Designing an antibody Fv against an archaeal Trm112 family protein

A largely helical surface that mixes acidic, basic and hydrophobic side chains poses a chemical problem: a binder must cover the nonpolar patches without stranding the charges between them. The target here, a Trm112 family protein from Archaea, presents such a surface. All structures and binding outcomes below are computed predictions, and none is measured by experiment.

Target sequence: MCKLKYRLMDILACPMCRNFPLRLIVFSRDSRYSVKETMRCELYCSYHDGLIEQLKETNCKECYSFEITDGLLICQRCGRWYAIIDEIPIMLPDNFRDRKREREFVERWGDKIPPEILKTLSME

Starting design: VH: QVQLQQSRAELARPGASVKMSCKASGYDFDAYMMQWVKQRPGQALEWIGYIFLNIDMKKNNQKFKDKATLTADKSSSTAYMQLSSLTSDDSAVYYCARYADEKDYWGQGTTLTVSS VL: DIVLTQSPAILSVTPGDSVSLSCRASQSVRNNLHWYQQRSHESPRLLITYTSTLASGIPSRFSGNGSGTDFTLNINSVETEDFGMYFCQQTYKSPRTFGGGTKLEIK

In silico complex, binder last:
Amino acid sequence: MCKLKYRLMDILACPMCRNFPLRLIVFSRDSRYSVKETMRCELYCSYHDGLIEQLKETNCKECYSFEITDGLLICQRCGRWYAIIDEIPIMLPDNFRDRKREREFVERWGDKIPPEILKTLSME
Amino acid sequence: QVQLQQSRAELARPGASVKMSCKASGYDFDAYMMQWVKQRPGQALEWIGYIFLNIDMKKNNQKFKDKATLTADKSSSTAYMQLSSLTSDDSAVYYCARYADEKDYWGQGTTLTVSS
Amino acid sequence: DIVLTQSPAILSVTPGDSVSLSCRASQSVRNNLHWYQQRSHESPRLLITYTSTLASGIPSRFSGNGSGTDFTLNINSVETEDFGMYFCQQTYKSPRTFGGGTKLEIK
């Protein structure tokens, strides 16, 4: 049972332009009762939204208590976005995007999606 | 300030159609989903559907697929709902609403009375 | 369609009481559960969005909690302006649906 943690963002890059890190926006997350072990991020902490070398402290125990169910990943270099649906980052190249699934995602989360991202849906 | 002004109360006969309006002001009309909601006297709210102009999306609740037609006019910042083939079950207050994650705005409601 | 069942249907209280209103969904709606207040002859007003986020301009005596299928609206120290109808709404799955409501009335 892989659960989606904030730490995964420390190893994700844009599938099109390979930019790292991706900007994370969390729409929904679950909490757990206990956290047995944690691992500090190596380069980028998406929970505190900062590079590890620039952060004085990281609250990894609190970070690991959350499981991300839904959200948005944004490549700040090329402007592409990728949905997180049901704990799965949908990291697909452009030619494999499912426009119907993306429209359903917007119906569910549209008021949380930055307007500049919404515009890219209509550029088809 | 954000305001949704709905059209006047309507009185109609069974079988007729009515078209009601919701004029928006104080915000970028295209940028937000506009929803329509029905409330019969003393009853719960029912979601009719939405229109979202910026991304050319709209959807009706299947229950209202052949009853309600949602349209909008960008130039006048006005959303419209047409109800067709009216019956007494269509007698209700109809609201338009702009939904956001921290703030909502509702019109004052348009009362439709269908009587034979 | 996802059915939202609210309980109790009617809640009679004295100003100053603290109360909890229940909303149960027929299947998981994640955190996509919202609470509205509707006073007599008025349009609905958003109180709580996404389970626990207080809407803009809403007093802190209102709070929400829950997840998945079981949700609660709390009103700490009811005030006279709080009497009226309360509805929950889910926006997780189309069609969006509302609960049947809880009437909060003065005892």
């Amino acid at each position: 049972m892989c659960k989606l943690k904030y730490r995964l963002m420390d190893i994700l890059a844009c599938p099109m332009c390979r930019n790292f890190p991706l900007r994370l926006i969390v729409f929904s997350r679950d909490s757990r009762y206990s956290v047995k072990e944690t691992m500090r991020c190596e380069l980028y902490c998406s929970y505190h939204d900062g590079l590890i070398e620039q952060l004085k402290e990281t609250n990894c125990k609190e970070c690991y208590s959350f499981e991300i169910t839904d959200g948005l990943l944004i490549c700040q270099r090329c402007g592409r976005w990728y949905a997180i649906i049901d704990e799965i980052p949908i990291m697909l190249p452009d030619n494999f995007r499912d426009r119907k699934r993306e429209r359903e995602f917007v119906e569910r989360w549209g008021d949380k999606i930055p307007p500049e991202i919404l515009k890219t849906l209509s550029m088809e | 300030q954000v305001q949704l002004q709905q059209s006047r109360a309507e009185l109609a006969r069974p079988g007729a159609s009515v078209k009601m309006s919701c004029k928006a002001s104080g915000y970028d009309f295209d940028a937000y989903m506009m929803q329509w909601v029905k409330q019969r006297p003393g009853q719960a709210l029912e979601w009719i559907g939405y229109i979202f102009l910026n991304i050319d999306m709209k959807k009706n609740n299947q229950k209202f697929k052949d009853k309600a037609t949602l349209t909008a006019d960008k130039s006048s910042s006005t959303a419209y709902m047409q109800l067709s083939s009216l019956t007494s079950d269509d007698s209700a207050v109809y609201y338009c609403a702009r939904y956001a994650d921290e703030k909502d705005y509702w019109g004052q409601g348009t009362t439709l009375t269908v009587s034979s | 369609d996802i059915v939202l069942t609210q309980s109790p249907a009617i809640l009679s209280v004295t100003p100053g009481d603290s109360v909890s209103l229940s909303c149960r969904a027929s299947q998981s709606v994640r955190n996509n559960l919202h609470w509205y207040q509707q006073r007599s002859h008025e349009s609905p007003r958003l109180l709580i969005t996404y389970t626990s986020t207080l809407a803009s301009g809403i007093p802190s005596r209102f709070s929400g909690n829950g997840s998945g299928t079981d949700f609660t609206l709390n009103i700490n120290s009811v005030e006279t302006e709080d009497f009226g109808m309360y509805f929950c709404q889910q926006t997780y799955k189309s069609p969006r649906t509302f609960g049947g409501g809880t009437k909060l009335e003065i005892k």

Numbering is sequential along each chain and follows no antibody scheme. Binder residues are marked VH or VL, and unmarked residues belong to the target. Each variant is built on and compared with the baseline, the best design up to that point.

With VL N32Y in CDR-L1, predicted affinity falls sharply. VL Asn32 packs against Trp109 in the starting design, whereas the tyrosine variant cannot be placed on the target with confidence. The larger ring may not fit beside the tryptophan, although without a reliable pose this remains an inference. The baseline is unchanged.

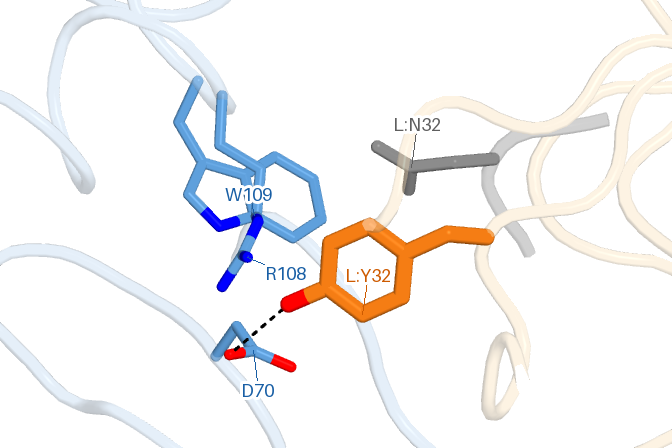
VL N32Y near Asp70, Arg108 and Trp109, with the old side chain gray, the new one orange and target residues blue. In every panel, a dashed line is a polar contact in that particular model; the text goes by what most predictions agree on, which may be fewer bonds.

VH D30E in CDR-H1 leaves predicted affinity about the same. Neither acid makes a steady contact with the target, so the extra methylene presumably has nothing to act on. The baseline keeps aspartate.

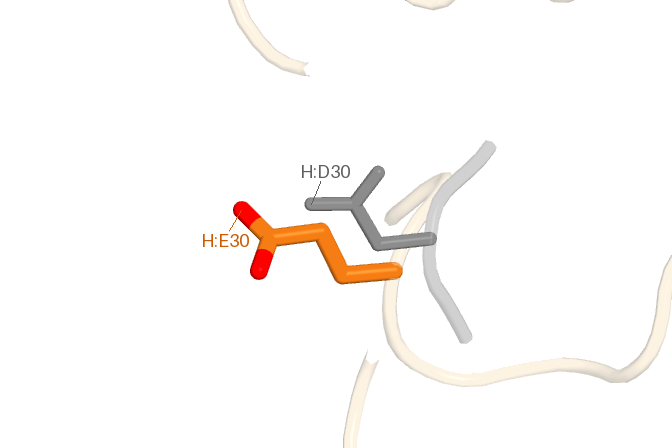
VH D30E, with no target residue close enough to be drawn.

For VH D56E in CDR-H2, predicted affinity is essentially unchanged. Both side chains only graze Arg103, and the longer reach of glutamate yields no salt bridge. The edit is not retained.

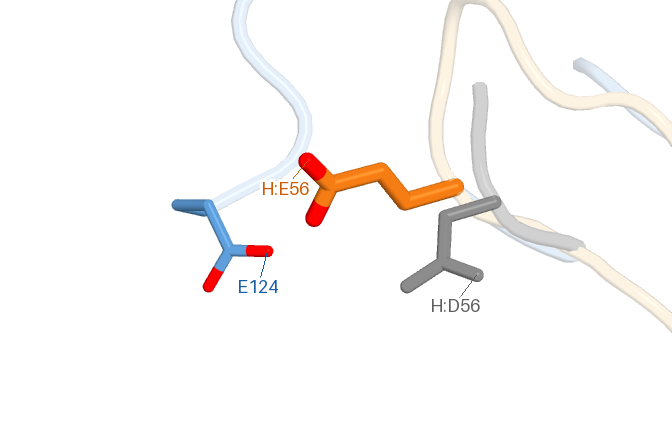
VH D56E shown with Glu124.

When VH A100H in CDR-H3 is combined with VL T91L in CDR-L3, predicted affinity rises. VH His100 packs against Asp111, which the alanine only brushes, while VL Leu91 stays as marginal to Arg108 as the threonine. Elsewhere, VL Asn32 gains a hydrogen bond to the Arg108 backbone, VL Tyr92 packs on Trp109 and VL Arg30 reaches Thr69. A polar ring plausibly suits the acidic Asp111, but the two edits cannot be credited separately. Both enter the baseline.

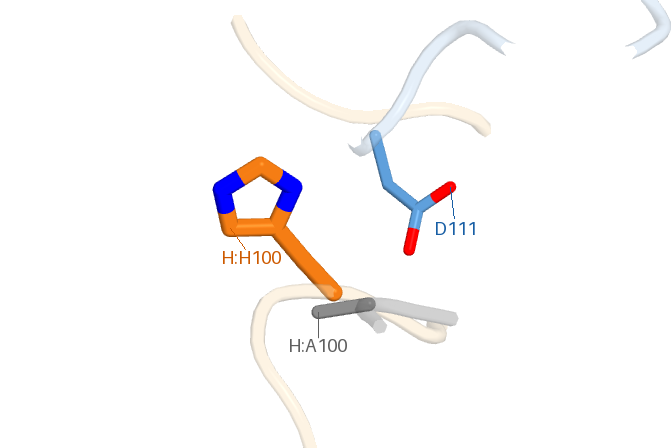
VH A100H beside Asp111.

Predicted affinity is higher with VH F52W in CDR-H2 and VH Y99H in CDR-H3. VH Phe52 has no steady contact in the baseline, whereas the tryptophan lies against Val106, Gly110 and Leu118. Glycine leaves room on a helix surface, and a broad indole can plausibly fill it while covering the aliphatic neighbours. VH His99 gives up most of the tyrosine's contact with Asp111. VH Asn54 also gains a backbone hydrogen bond to Ser122, and VL Arg30 leaves Thr69. The new packing is a likely explanation, though it is not isolated, and both edits are carried forward.

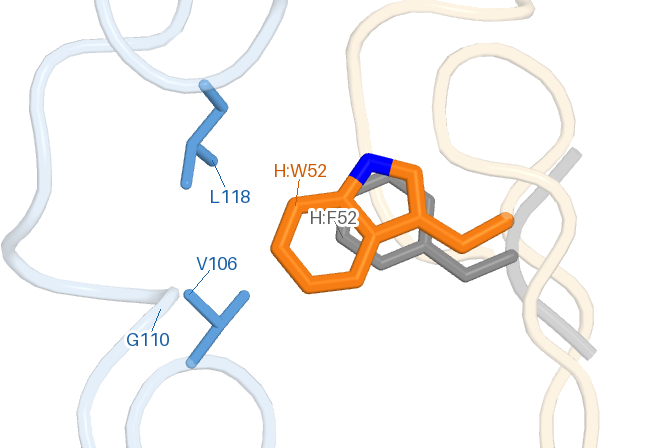
VH F52W with Val106, Gly110 and Leu118.

Pairing VH Y32F in CDR-H1 with VH N54H in CDR-H2 gives a rise in predicted affinity. VH Phe32 packs on Pro115 as the tyrosine does, so that contact needs no hydroxyl. VH His54 trades the bond to Ser122 for one to the Lys119 backbone and also packs against that lysine. VH Asp28 and VH Ala31 now touch Lys119 too, and VH Ile55 reaches Met123. The pair appears to seat both loops more closely on this end of the site, and it joins the baseline.

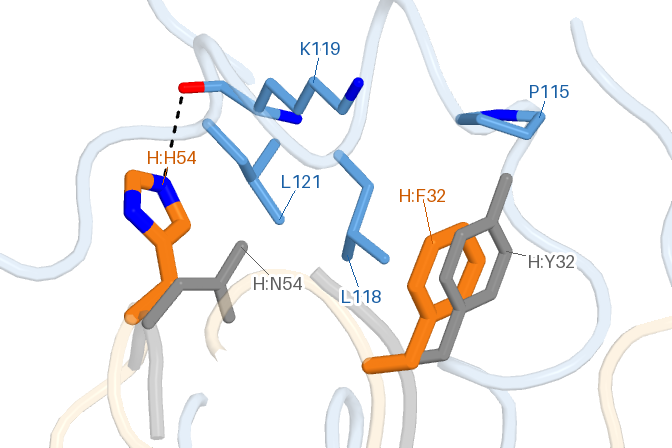
VH N54H and VH Y32F near Pro115, Leu118, Lys119 and Leu121.

VL Y50D in CDR-L2, together with VL S94G in CDR-L3, makes predicted affinity much lower. VL Tyr50 packs on Trp109 and Lys112 and hydrogen bonds to the Lys112 backbone. The aspartate forms a salt bridge with Lys112 but loses both that bond and the tryptophan contact. The glycine loses the serine's hydrogen bond to Glu107, and VH contacts with Arg103, Glu107 and Lys119 also disappear. An exposed ion pair seems poor compensation for these losses. Neither edit is kept.

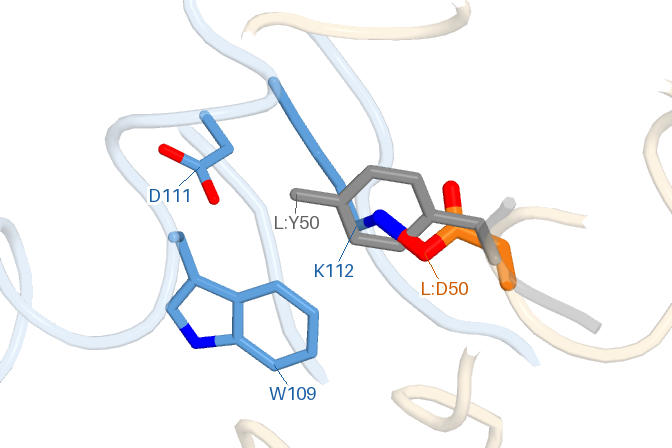
VL Y50D with Trp109, Asp111 and Lys112.

Predicted affinity holds roughly steady with VH M33P in CDR-H1. The methionine only skims Glu107 and Asp111, and the proline skims Asp111 alone. VH Tyr50 loses its hydrogen bond to Glu107 and VH Met57 its packing on Arg103, at no evident cost. The baseline stands.

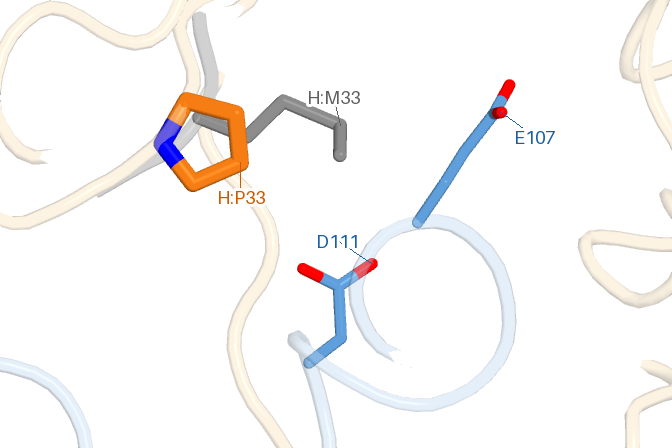
VH M33P near Glu107 and Asp111.

With VH A31L in CDR-H1, predicted affinity rises. The alanine touches only Lys119, while the leucine packs on Leu118 as well. Added nonpolar contact apparently outweighs the loss of the VH Asp28 salt bridge to Lys119 and the VH Ile55 backbone hydrogen bond to Arg103. This gain belongs to a single edit, which is adopted.

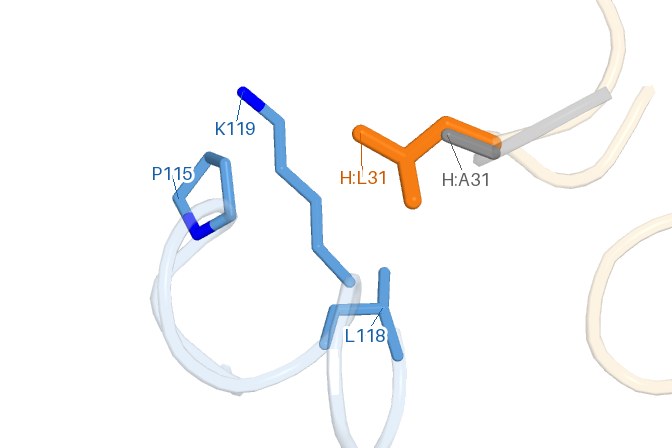
VH A31L beside Pro115, Leu118 and Lys119.

The combination of VL N31S in CDR-L1 and VL Y92H in CDR-L3 has lower predicted affinity. VL Ser31 preserves the hydrogen bond to the Phe27 backbone but no longer packs on Ser28. VL His92 keeps the Arg108 contacts but not the tyrosine's packing on Trp109. VL Arg30 also leaves Trp109, and VL Ser94 loses its bond to Glu107. Poorer coverage of the tryptophan may contribute, and both edits are dropped.

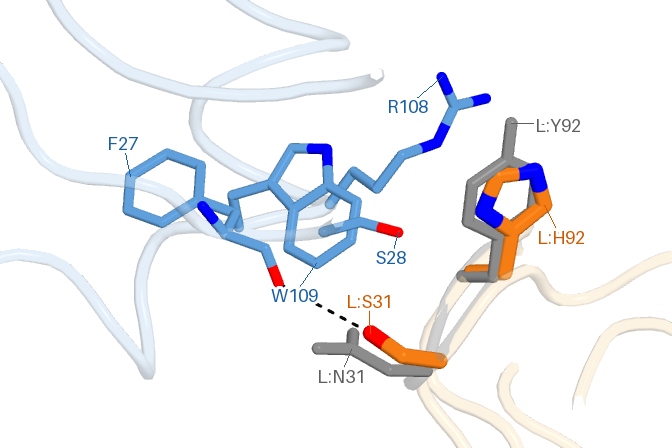
VL N31S and VL Y92H with Phe27, Ser28, Arg108 and Trp109.

Predicted affinity falls with VL Y50H and VL Y92V. Both smaller side chains lose Trp109, although VL His50 still packs on Lys112 and VL Val92 still holds Arg108. The hydrogen bond to the Lys112 backbone goes, as does the salt bridge from VL Arg96 to Asp111, while VH Ile55 regains its bond to Arg103. The pattern again suggests that Trp109 is best met by large aromatic rings at these positions. Both tyrosines stay in the baseline.

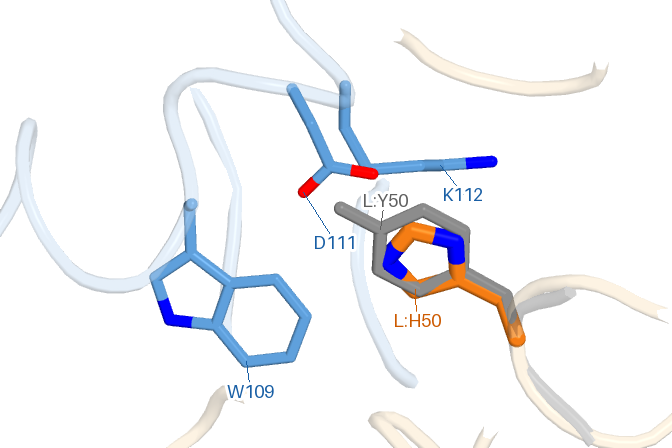
VL Y50H with Trp109, Asp111 and Lys112.

For VH L31M with VL S94R, predicted affinity is lower. The methionine contacts Leu118 and Lys119 just as the leucine does. The arginine replaces the serine's hydrogen bond with a salt bridge to Glu107, but VH Lys59 loses its own bridge to that residue, so the two cations may compete. VH His54 also loses its bond to Lys119, although VH Ile55 gains contacts with Arg103 and Val106. The pair is set aside.

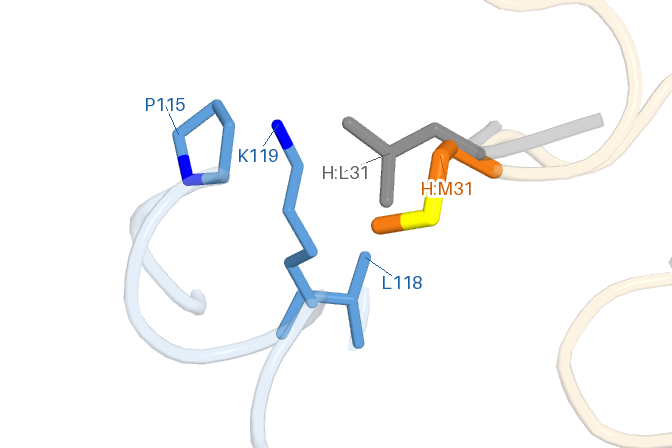
VH L31M near Pro115, Leu118 and Lys119.

VH D101E in CDR-H3 with VL R30S in CDR-L1 produces little change in predicted affinity. The hydrogen bond from VH position 101 to Asp111 joins two backbones and survives the edit. VL Ser30 gives up the arginine's Thr69 contact and its salt bridges with Asp70 and Asp86, but stays on Trp109 and hydrogen bonds to Ser28. Those bridges may be worth little, unless other changes offset their loss. The baseline remains as it is.

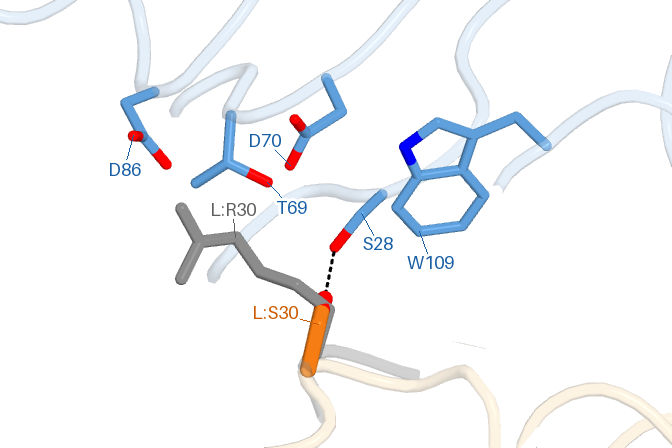
VL R30S with Ser28, Thr69, Asp70, Asp86 and Trp109.

When VH W52K accompanies VL N32Y, predicted affinity falls steeply. No reliable pose emerges, so neither the packing of VH Trp52 nor the contacts of VL Asn32 with Arg108 and Trp109 have a counterpart to inspect. Lysine seems ill suited to the patch around Leu118, but VL N32Y alone causes a similar collapse in the starting design, so the lysine's share is unknown. Neither edit is retained.

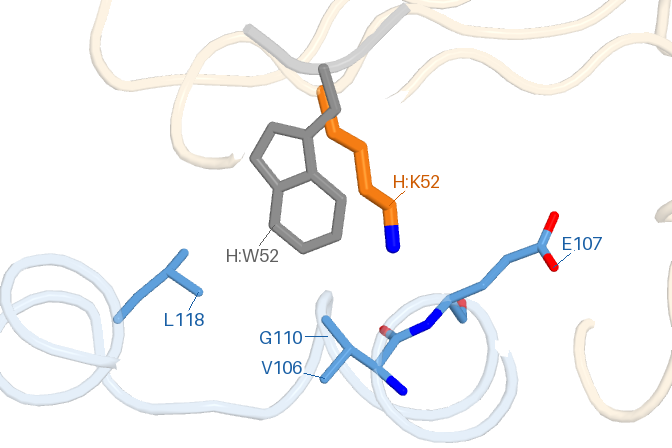
VH W52K, laid onto the earlier design's pose, with Val106, Glu107, Gly110 and Leu118.

The best design overall carries VH A31L, Y32F, F52W, N54H, Y99H and A100H, plus VL T91L. Its predicted affinity is far higher than that of the starting design, and its interface is modelled with confidence.

Final design: VH: QVQLQQSRAELARPGASVKMSCKASGYDFDLFMMQWVKQRPGQALEWIGYIWLHIDMKKNNQKFKDKATLTADKSSSTAYMQLSSLTSDDSAVYYCARHHDEKDYWGQGTTLTVSS VL: DIVLTQSPAILSVTPGDSVSLSCRASQSVRNNLHWYQQRSHESPRLLITYTSTLASGIPSRFSGNGSGTDFTLNINSVETEDFGMYFCQQLYKSPRTFGGGTKLEIK

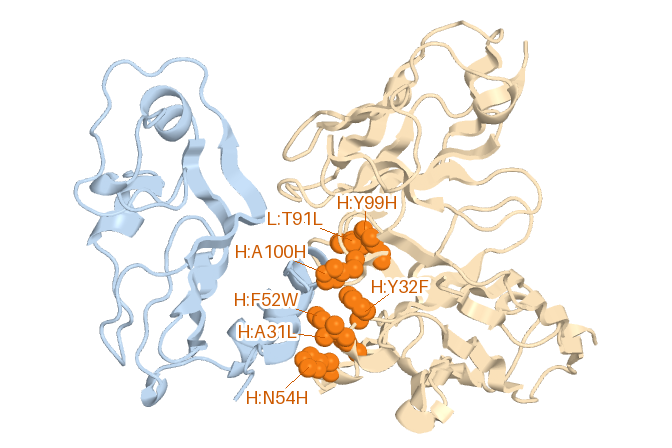
The whole final complex, with the target pale blue, the binder pale orange and side chains that differ from the start as orange spheres.

The predictions favor broad nonpolar coverage of Val106, Gly110, Pro115 and Leu118, supplied by VH Leu31, VH Phe32 and VH Trp52. Alongside these, they favor polar rings that both pack and bond to the target backbone, with VH His54 at Lys119 and VH His100 at Asp111 and Ile113. Around Trp109 they prefer tyrosines at VL positions 50 and 92, with a compact asparagine at VL position 32. Glu107 is served by VH Lys59 and by the hydroxyls of VH Tyr50 and VL Ser94. Most of these preferences rest on paired edits, and only the gain from VH Leu31 and the penalty for VL Tyr32 are isolated. The predictions argue against bulk at VL position 32, shrinking the tyrosines beside Trp109, crowding Glu107 with another cation, and trading aromatic packing for a salt bridge.